# Design review: a minibinder for a HicB-like antitoxin

## The starting design and how it sits

The starting design is a 77-residue minibinder that rests its second and third helices, and the loop between them, against a bacterial HicB-like antitoxin domain-containing protein. All structures and outcomes described here are computed predictions, and none has been checked by experiment.

Target sequence: MKKVKDVYKKLSALVWKEKDWYVAKCVEIKVASQGKTKKDALSNLKEALELYFEDEPSFEKLPSLREVSLEEIKISYA

Starting binder sequence: SEPRKAELLAEVRGMLIRMKALVPLVKDPRIRAAFAKKHRIIANMYNGAMRYDFSEEEIELLHRFTRINLRELEGAV

The predicted pose of the binder on its target:
């Protein structure tokens, strides 16, 4: 049973505001998008990712990350 | 590097202009609409890359993807 449509691919995205727009970048695949709101940036990123999966079937084999989180790390540097 | 990013983005821009010119020439309305959607999605990614600091790897993937879709569009015309 290989129903690609019954199994969604869970991917992670980083979203932040830059200037007047939001930038959204996928963690697992180097795909990025933008939008005027956070919701738009994520929606646009989703559309871009779906298009990439249509044209690049090898993306179906990407492992799904679980329990993804953003952590703050303090560093010092010269 | 910044010169490499600029070169890739200039090529993406050229390919997007060509895609925009070719989409109306696709005869089947459903296929035409699908390529118009692809052009819109890629154009939005390009605009992001021009406005913000996308990495060279992100821009290289955009460039490759744009090229693939332009070739498919050319074949549909």
């Amino acid at each position: 049973m290989k129903k690609v449509k019954d199994v969604y691919k869970k991917l992670s995205a980083l979203v932040w505001k830059e200037k007047d727009w939001y930038v959204a970048k996928c963690v697992e695949i180097k795909v990025a998008s933008q939008g005027k709101t956070k919701k738009d940036a994520l929606s646009n990123l989703k559309e871009a990712l779906e298009l990439y999966f249509e044209d690049e079937p090898s993306f179906e084999k990407l492992p799904s990350l679980r329990e993804v989180s953003l952590e703050e790390i303090k560093i010092s540097y010269a | 590097s910044e010169p490499r990013k600029a070169e890739l983005l200039a090529e993406v821009r050229g390919m997007l202009i060509r895609m925009k010119a070719l989409v109306p020439l696709v005869k089947d309305p459903r296929i035409r609409a699908a390529f118009a959607k692809k052009h819109r999605i890629i154009a939005n990614m390009y605009n992001g890359a021009m406005r913000y600091d996308f990495s060279e790897e992100e821009i290289e993937l955009l460039h490759r993807f744009t090229r693939i879709n332009l070739r498919e569009l050319e074949g549909a015309v």

On binder helix 2, Lys38, Ile41 and Met45 cover a target helix around Glu47, Ala48 and Leu51, while binder Asn44 hydrogen-bonds to a target strand at Ser33 and Gln34. The binder's loop lays Tyr52 and Phe54 across the target's strands. Helix 3 runs from target Lys25 and Lys30 past target Tyr52 to target Asp55.

Residues belong to the binder unless identified as the target's. Each mutant carries one swap and is compared with the current lead, the best design up to that point.

## Helices 2 and 3 against the target's helix and loop

Glu72Lys changes a helix 3 glutamate that sits close to another acid, target Asp55. The mutant is predicted to bind more tightly and becomes the current lead. Lys72 forms a salt bridge with that aspartate, so the gain probably comes from turning a repulsion into an attraction.

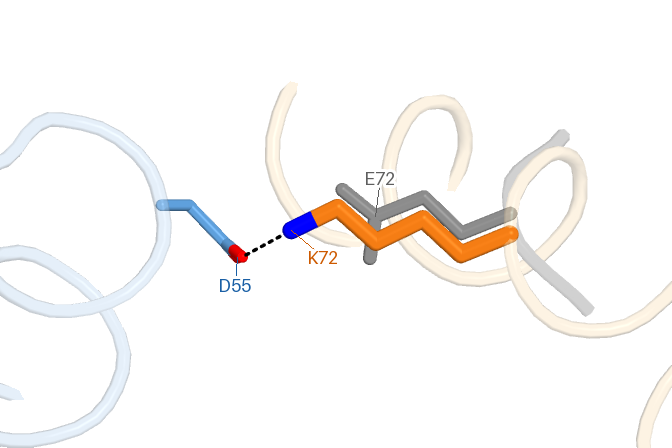
Glu72Lys beside target Asp55, with the old side chain in gray, the new one in orange and the target in blue. In every panel, a dashed line is a polar contact in that particular model; the text follows the consensus of the predictions, so the two can differ.

Leu61Phe replaces a helix 3 leucine nestled against target Lys30, Val31 and Tyr52. It ranks lower, and leucine stays. The ring keeps these partners and also reaches target Ile29, so lost contacts do not explain the result. A broad, rigid side chain may simply fit the site less comfortably.

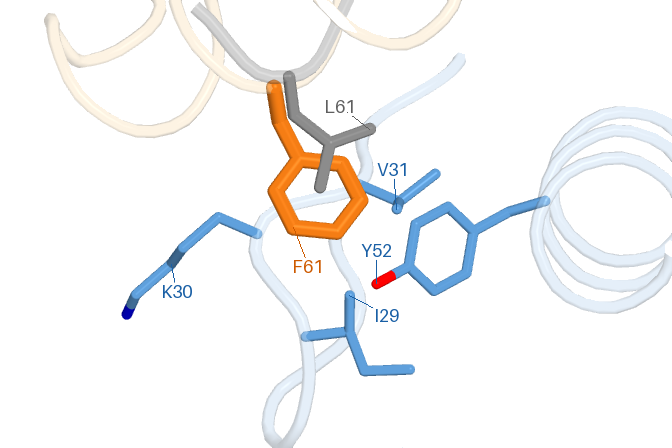
Leu61Phe with target Ile29, Lys30, Val31 and Tyr52.

Leu61Gly swaps the same leucine, with the same neighbors, for the smallest residue. Predicted affinity is lower, and the swap is dropped. Glycine makes no lasting contact with the target. It likely leaves the surface uncovered, and its flexibility may also loosen the helix.

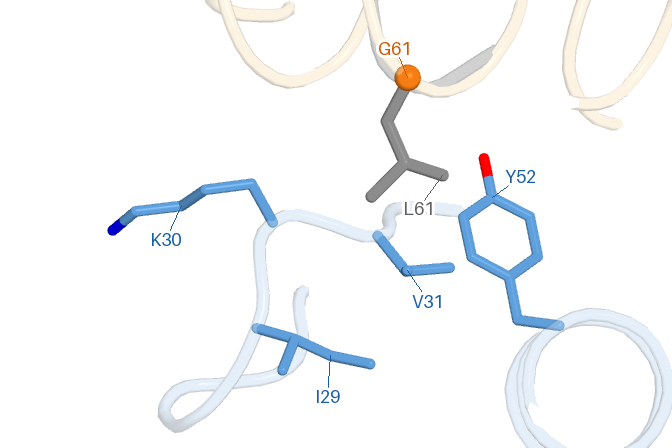
Leu61Gly with target Ile29, Lys30, Val31 and Tyr52.

On helix 2, Ile41His alters a side chain that lies against target Glu47 and Ala48. This mutant ranks far worse, so isoleucine remains. The histidine hydrogen-bonds to target Glu47 and touches target Leu51 in place of Ala48. Although some contacts appear elsewhere, including a salt bridge from Lys38 to target Asp55, Arg40 loses its bridge to target Glu47 and Leu61 leaves target Val31. A polar ring seems to suit the small nonpolar patch poorly and to unsettle the surrounding interface.

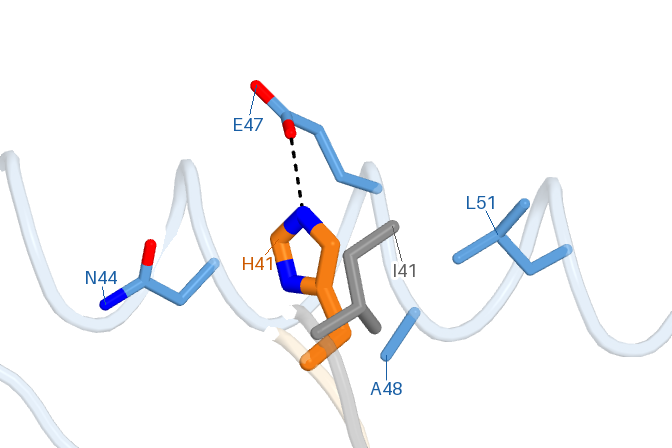
Ile41His with target Asn44, Glu47, Ala48 and Leu51.

## The target's strands

Tyr52His changes a loop residue that hydrogen-bonds to the backbone of target Glu18 and rests on target Glu18, Lys19, Trp21, Val23 and Gln34. The mutant ranks higher and takes over as the current lead. His52 still lies against target Glu18, Trp21 and Val23, and it hydrogen-bonds to both Glu18 and Gln34 of the target. The smaller ring, with two nitrogens, may better match this mix of polar and nonpolar groups.

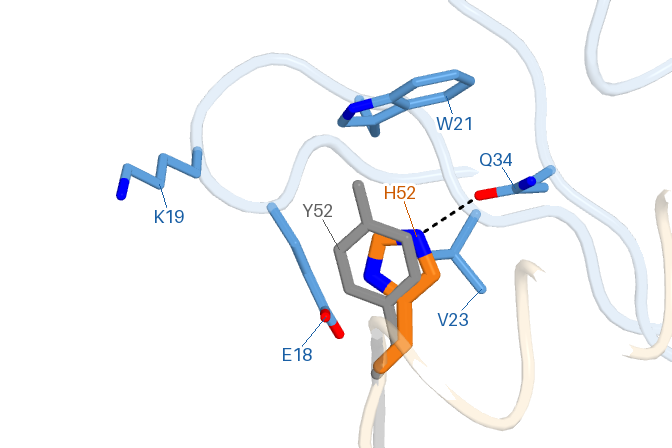
Binder swap Tyr52His with target Glu18, Lys19, Trp21, Val23 and Gln34.

Early in helix 3, Glu58Met replaces a glutamate that lies along target Lys25 and Lys30 and forms a salt bridge with the former. Predicted binding is much weaker, and the lead is unchanged. Methionine touches both lysines but cannot pair with their charge, which probably accounts for part of the drop. Phe54 also shifts from target Lys25 to target Val23.

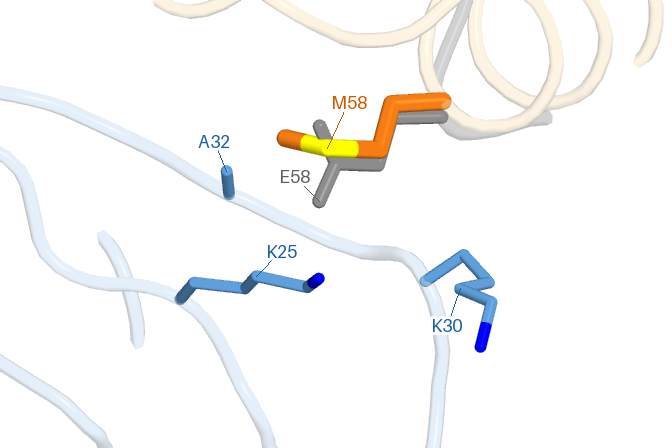
Glu58Met with target Lys25, Lys30 and Ala32.

## The acidic end of the target's helix

Asn69Gln lengthens a helix 3 residue that hydrogen-bonds to target Asp55 in the starting design but only grazes target Leu51 in the current lead. The ranking is about the same, and the swap is not kept. Glutamine rests on target Leu51 and bonds to target Asp55, while Leu61 loses touch with target Val31. The new bond may do little more than replace bonds to water.

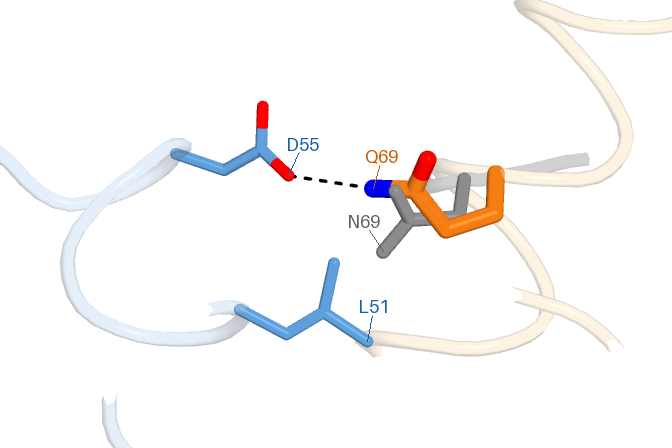
Asn69Gln with target Leu51 and Asp55.

Lys38Arg exchanges a helix 2 lysine that leans on target Leu51 and pairs with target Glu54. Predicted affinity hardly moves, so lysine stays. Arginine preserves both contacts and adds a salt bridge to target Asp55. Since Lys72 already pairs with that acid, another positive partner may have little to offer.

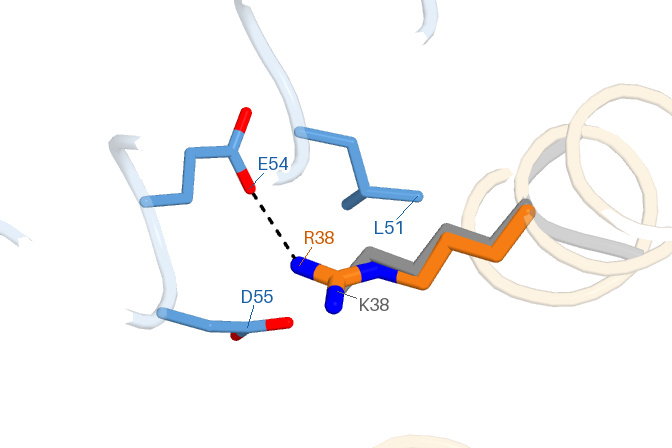
Lys38Arg with target Leu51, Glu54 and Asp55.

## Around target Trp21 and Lys25

At the end of helix 2, Arg51Phe replaces an arginine that lies on target Trp21 and hydrogen-bonds to target Gln34. The mutant is predicted to bind more weakly and is set aside. Phenylalanine finds no stable partner, and Ile41 loses contact with target Leu51. The rigid ring apparently cannot reach the tryptophan as a long, flexible chain does.

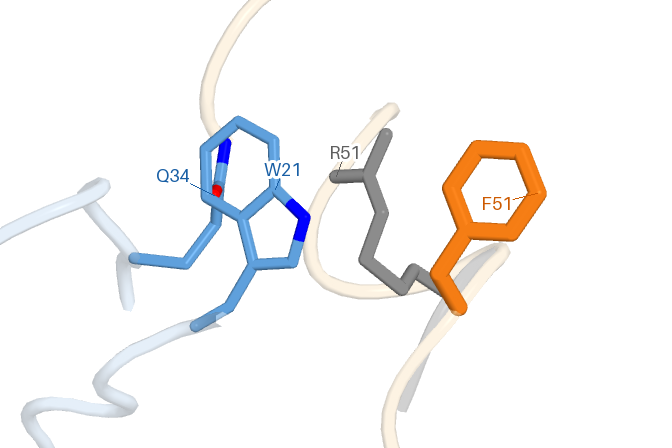
Arg51Phe with target Trp21 and Gln34.

Glu58Asp shortens by one carbon the acid that pairs with target Lys25 and lies along target Lys25 and Lys30. It ranks far lower, and glutamate is retained. Aspartate keeps the salt bridge but no longer packs against either lysine, and Phe54 again moves from target Lys25 to target Val23. Taken with the methionine mutant, this suggests that the position needs charge and reach together.

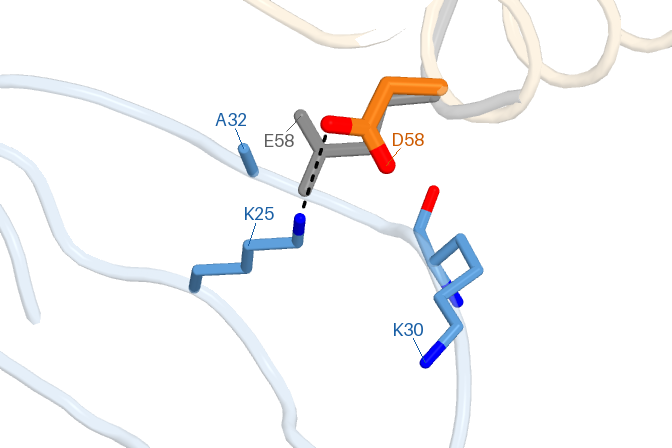
Glu58Asp with target Lys25, Lys30 and Ala32.

## The rim and beyond

Asn69Val puts a branched, nonpolar residue where asparagine brushes target Leu51. The mutant ranks level with the current lead, which stands. Valine only skims target Asp55, and Leu61 loses its contact with target Val31. Position 69 seems to contribute little with any of the side chains tried.

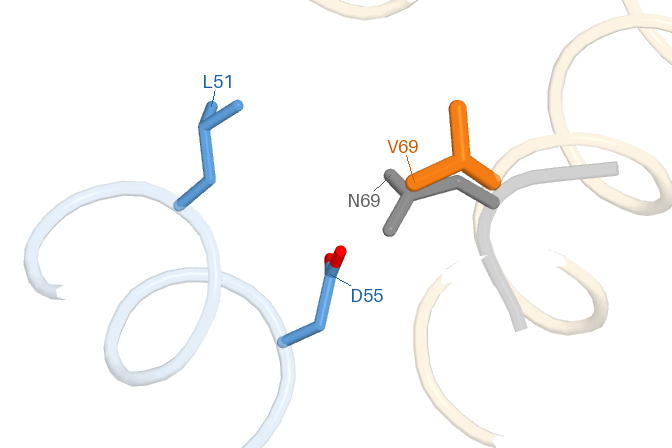
Asn69Val with target Leu51 and Asp55.

Asn47Ser shortens a helix 2 residue in glancing contact with target Gln34. Predicted affinity is essentially unchanged, and the swap is not carried forward. Serine hydrogen-bonds to that glutamine, perhaps to little effect because Asn44, Arg51 and His52 already do so.

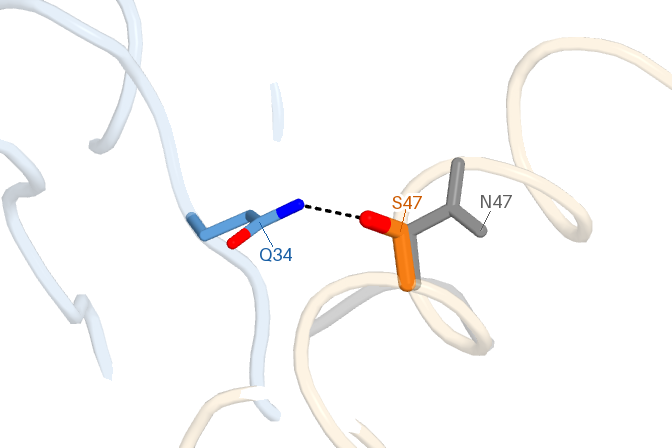
Asn47Ser beside target Gln34.

Asn47Gln instead lengthens the same asparagine at the edge of target Gln34. It ranks neither better nor worse, leaving the lead as it is. The contact remains marginal, consistent with a position on the fringe of the interface.

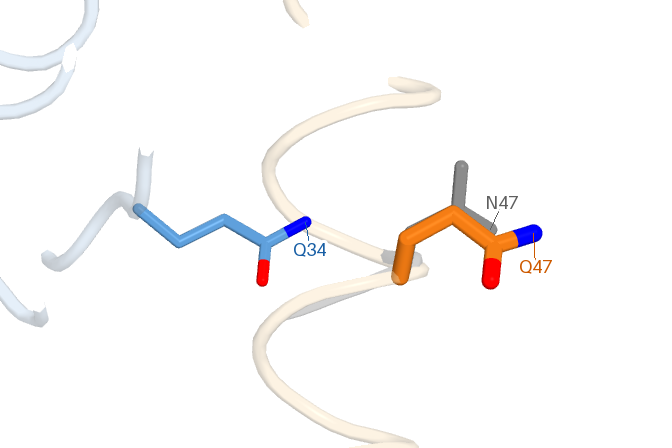
Asn47Gln beside target Gln34.

Arg30Lys changes a residue early in helix 2 that has no persistent contact with the target. The ranking holds steady, and arginine stays. The lysine is no more engaged and carries the same charge, so the target probably sees no difference.

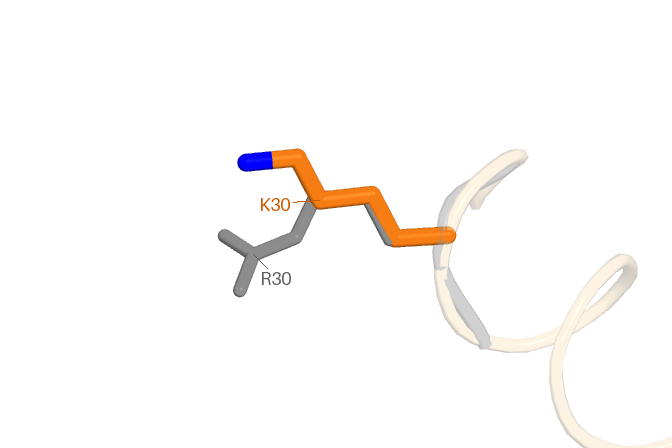
Binder swap Arg30Lys, with no target residue near enough to be drawn.

## From the target's loop to Gln34

Leu61Trp places the largest side chain where leucine meets target Lys30, Val31 and Tyr52. The mutant ranks worse and is not adopted. Tryptophan holds on to target Val31 and Tyr52 but gives up target Lys30, and Lys38 loses its salt bridge to target Glu54. As with phenylalanine, excess bulk is the likely cause.

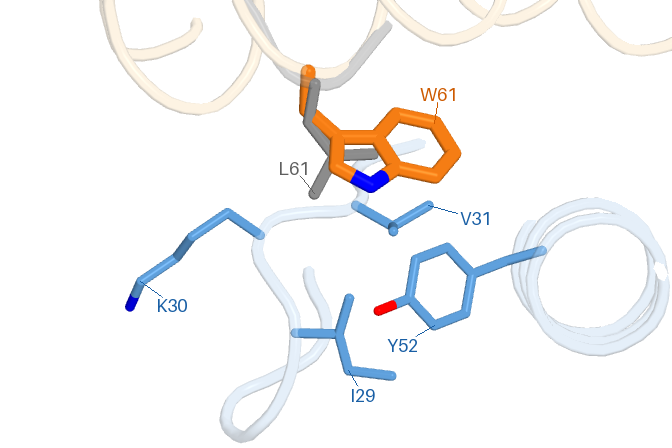
Leu61Trp with target Ile29, Lys30, Val31 and Tyr52.

Arg51Lys revisits the arginine that rests on target Trp21 and bonds to target Gln34. It is predicted to bind about as tightly, and the lead keeps arginine. Lysine lacks the hydrogen bond but still lies on the tryptophan. Set beside the phenylalanine mutant, this implies that a long, positive chain against that ring matters more than the bond.

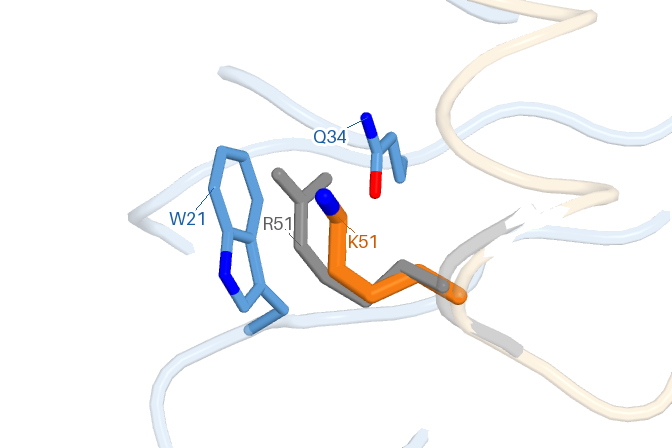
Arg51Lys with target Trp21 and Gln34.

Asn44Phe replaces the helix 2 asparagine that hydrogen-bonds to target Ser33 and to both the side chain and backbone of target Gln34. Predicted affinity falls, so asparagine remains. The ring presses against target Gln34 and target Asn44, but the residue now bonds to that glutamine only through its own backbone. His52 also loses its bond to target Gln34. Added packing appears not to repay the lost polar network.

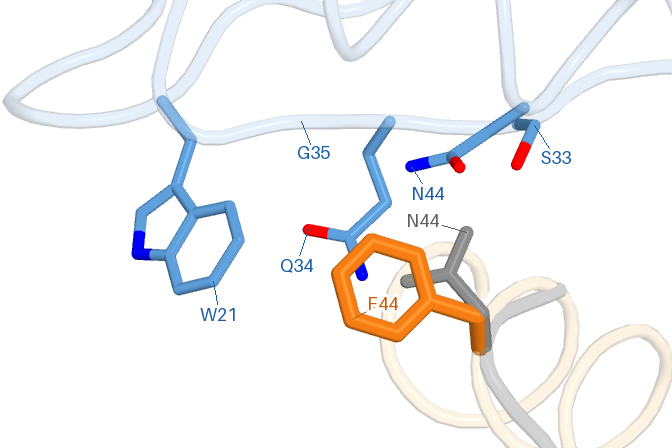
Binder swap Asn44Phe with the target's Trp21, Ser33, Gln34, Gly35 and Asn44.

## Helix 3 over target Tyr52

Phe65Met changes a helix 3 ring that sits on target Leu51 and Tyr52. The mutant ranks better and becomes the current lead. Methionine touches the same residues, so the contacts alone do not explain the gain. Its flexible chain may settle against them more easily.

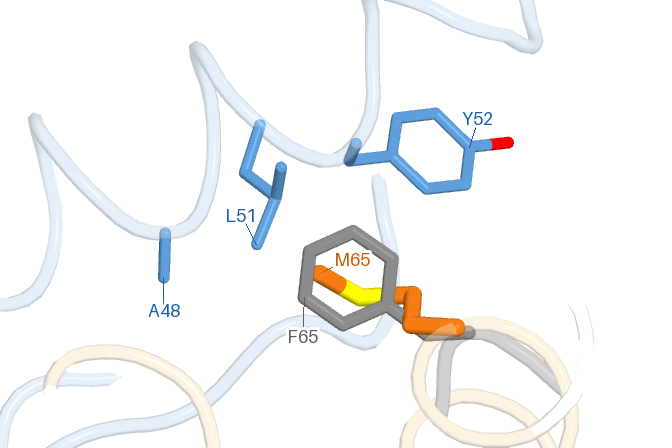
Phe65Met with target Ala48, Leu51 and Tyr52.

Leu61Thr brings a small, branched, polar residue to the leucine's place against target Lys30, Val31 and Tyr52. The two designs rank about equally, and leucine is kept. Threonine loses target Val31, stays against target Lys30 and Tyr52, and hydrogen-bonds to the backbone of that lysine. The bond plausibly offsets the reduced packing.

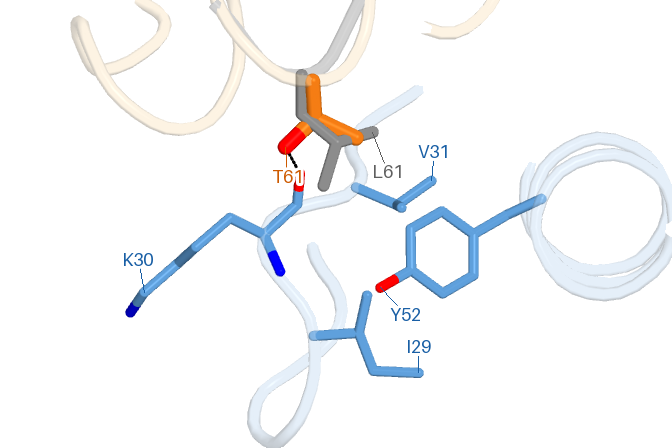
Leu61Thr with target Ile29, Lys30, Val31 and Tyr52.

## The whole interface

The best design of the series combines Glu72Lys, Tyr52His and Phe65Met. It ranks far higher than the starting design, and its interface is predicted with confidence.

Final binder sequence: SEPRKAELLAEVRGMLIRMKALVPLVKDPRIRAAFAKKHRIIANMYNGAMRHDFSEEEIELLHRMTRINLRKLEGAV

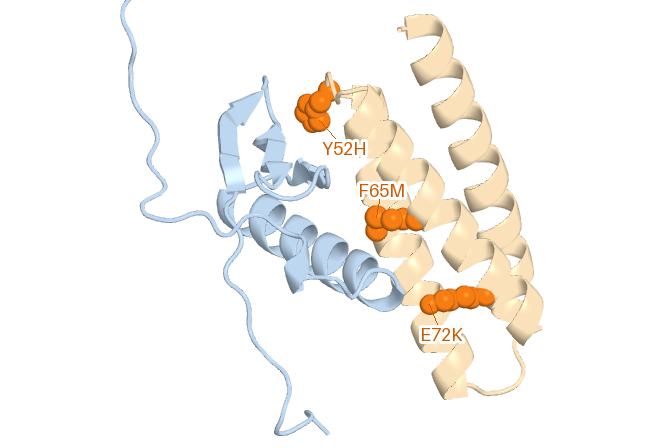
The final complex, with the target in pale blue, the binder in pale orange and the side chains that differ from the start as orange spheres.

## What the target wants from a binder

Along the target's strands, the predictions favor closely matched polar side chains. Glutamate at 58 both pairs with target Lys25 and packs against it, and mutants that keep only the pairing or only the packing rank far lower. Asparagine at 44 and histidine at 52 supply hydrogen bonds around target Gln34, while arginine or lysine at 51 covers target Trp21.

Over the target's helix and adjoining loop, the predictions favor medium-sized, nonaromatic side chains: isoleucine at 41, methionine at 65, and leucine or threonine at 61. Near target Glu54 and Asp55 they favor positive charge, with lysine at 72 and either lysine or arginine at 38.

The modelled results argue against an acid at 72, histidine at 41, glycine at 61, and large aromatic rings at 44, 51 or 61. Positions 30, 47 and 69 tolerate the swaps tried, and an extra hydrogen bond at 47 or 69 brings no predicted gain in affinity.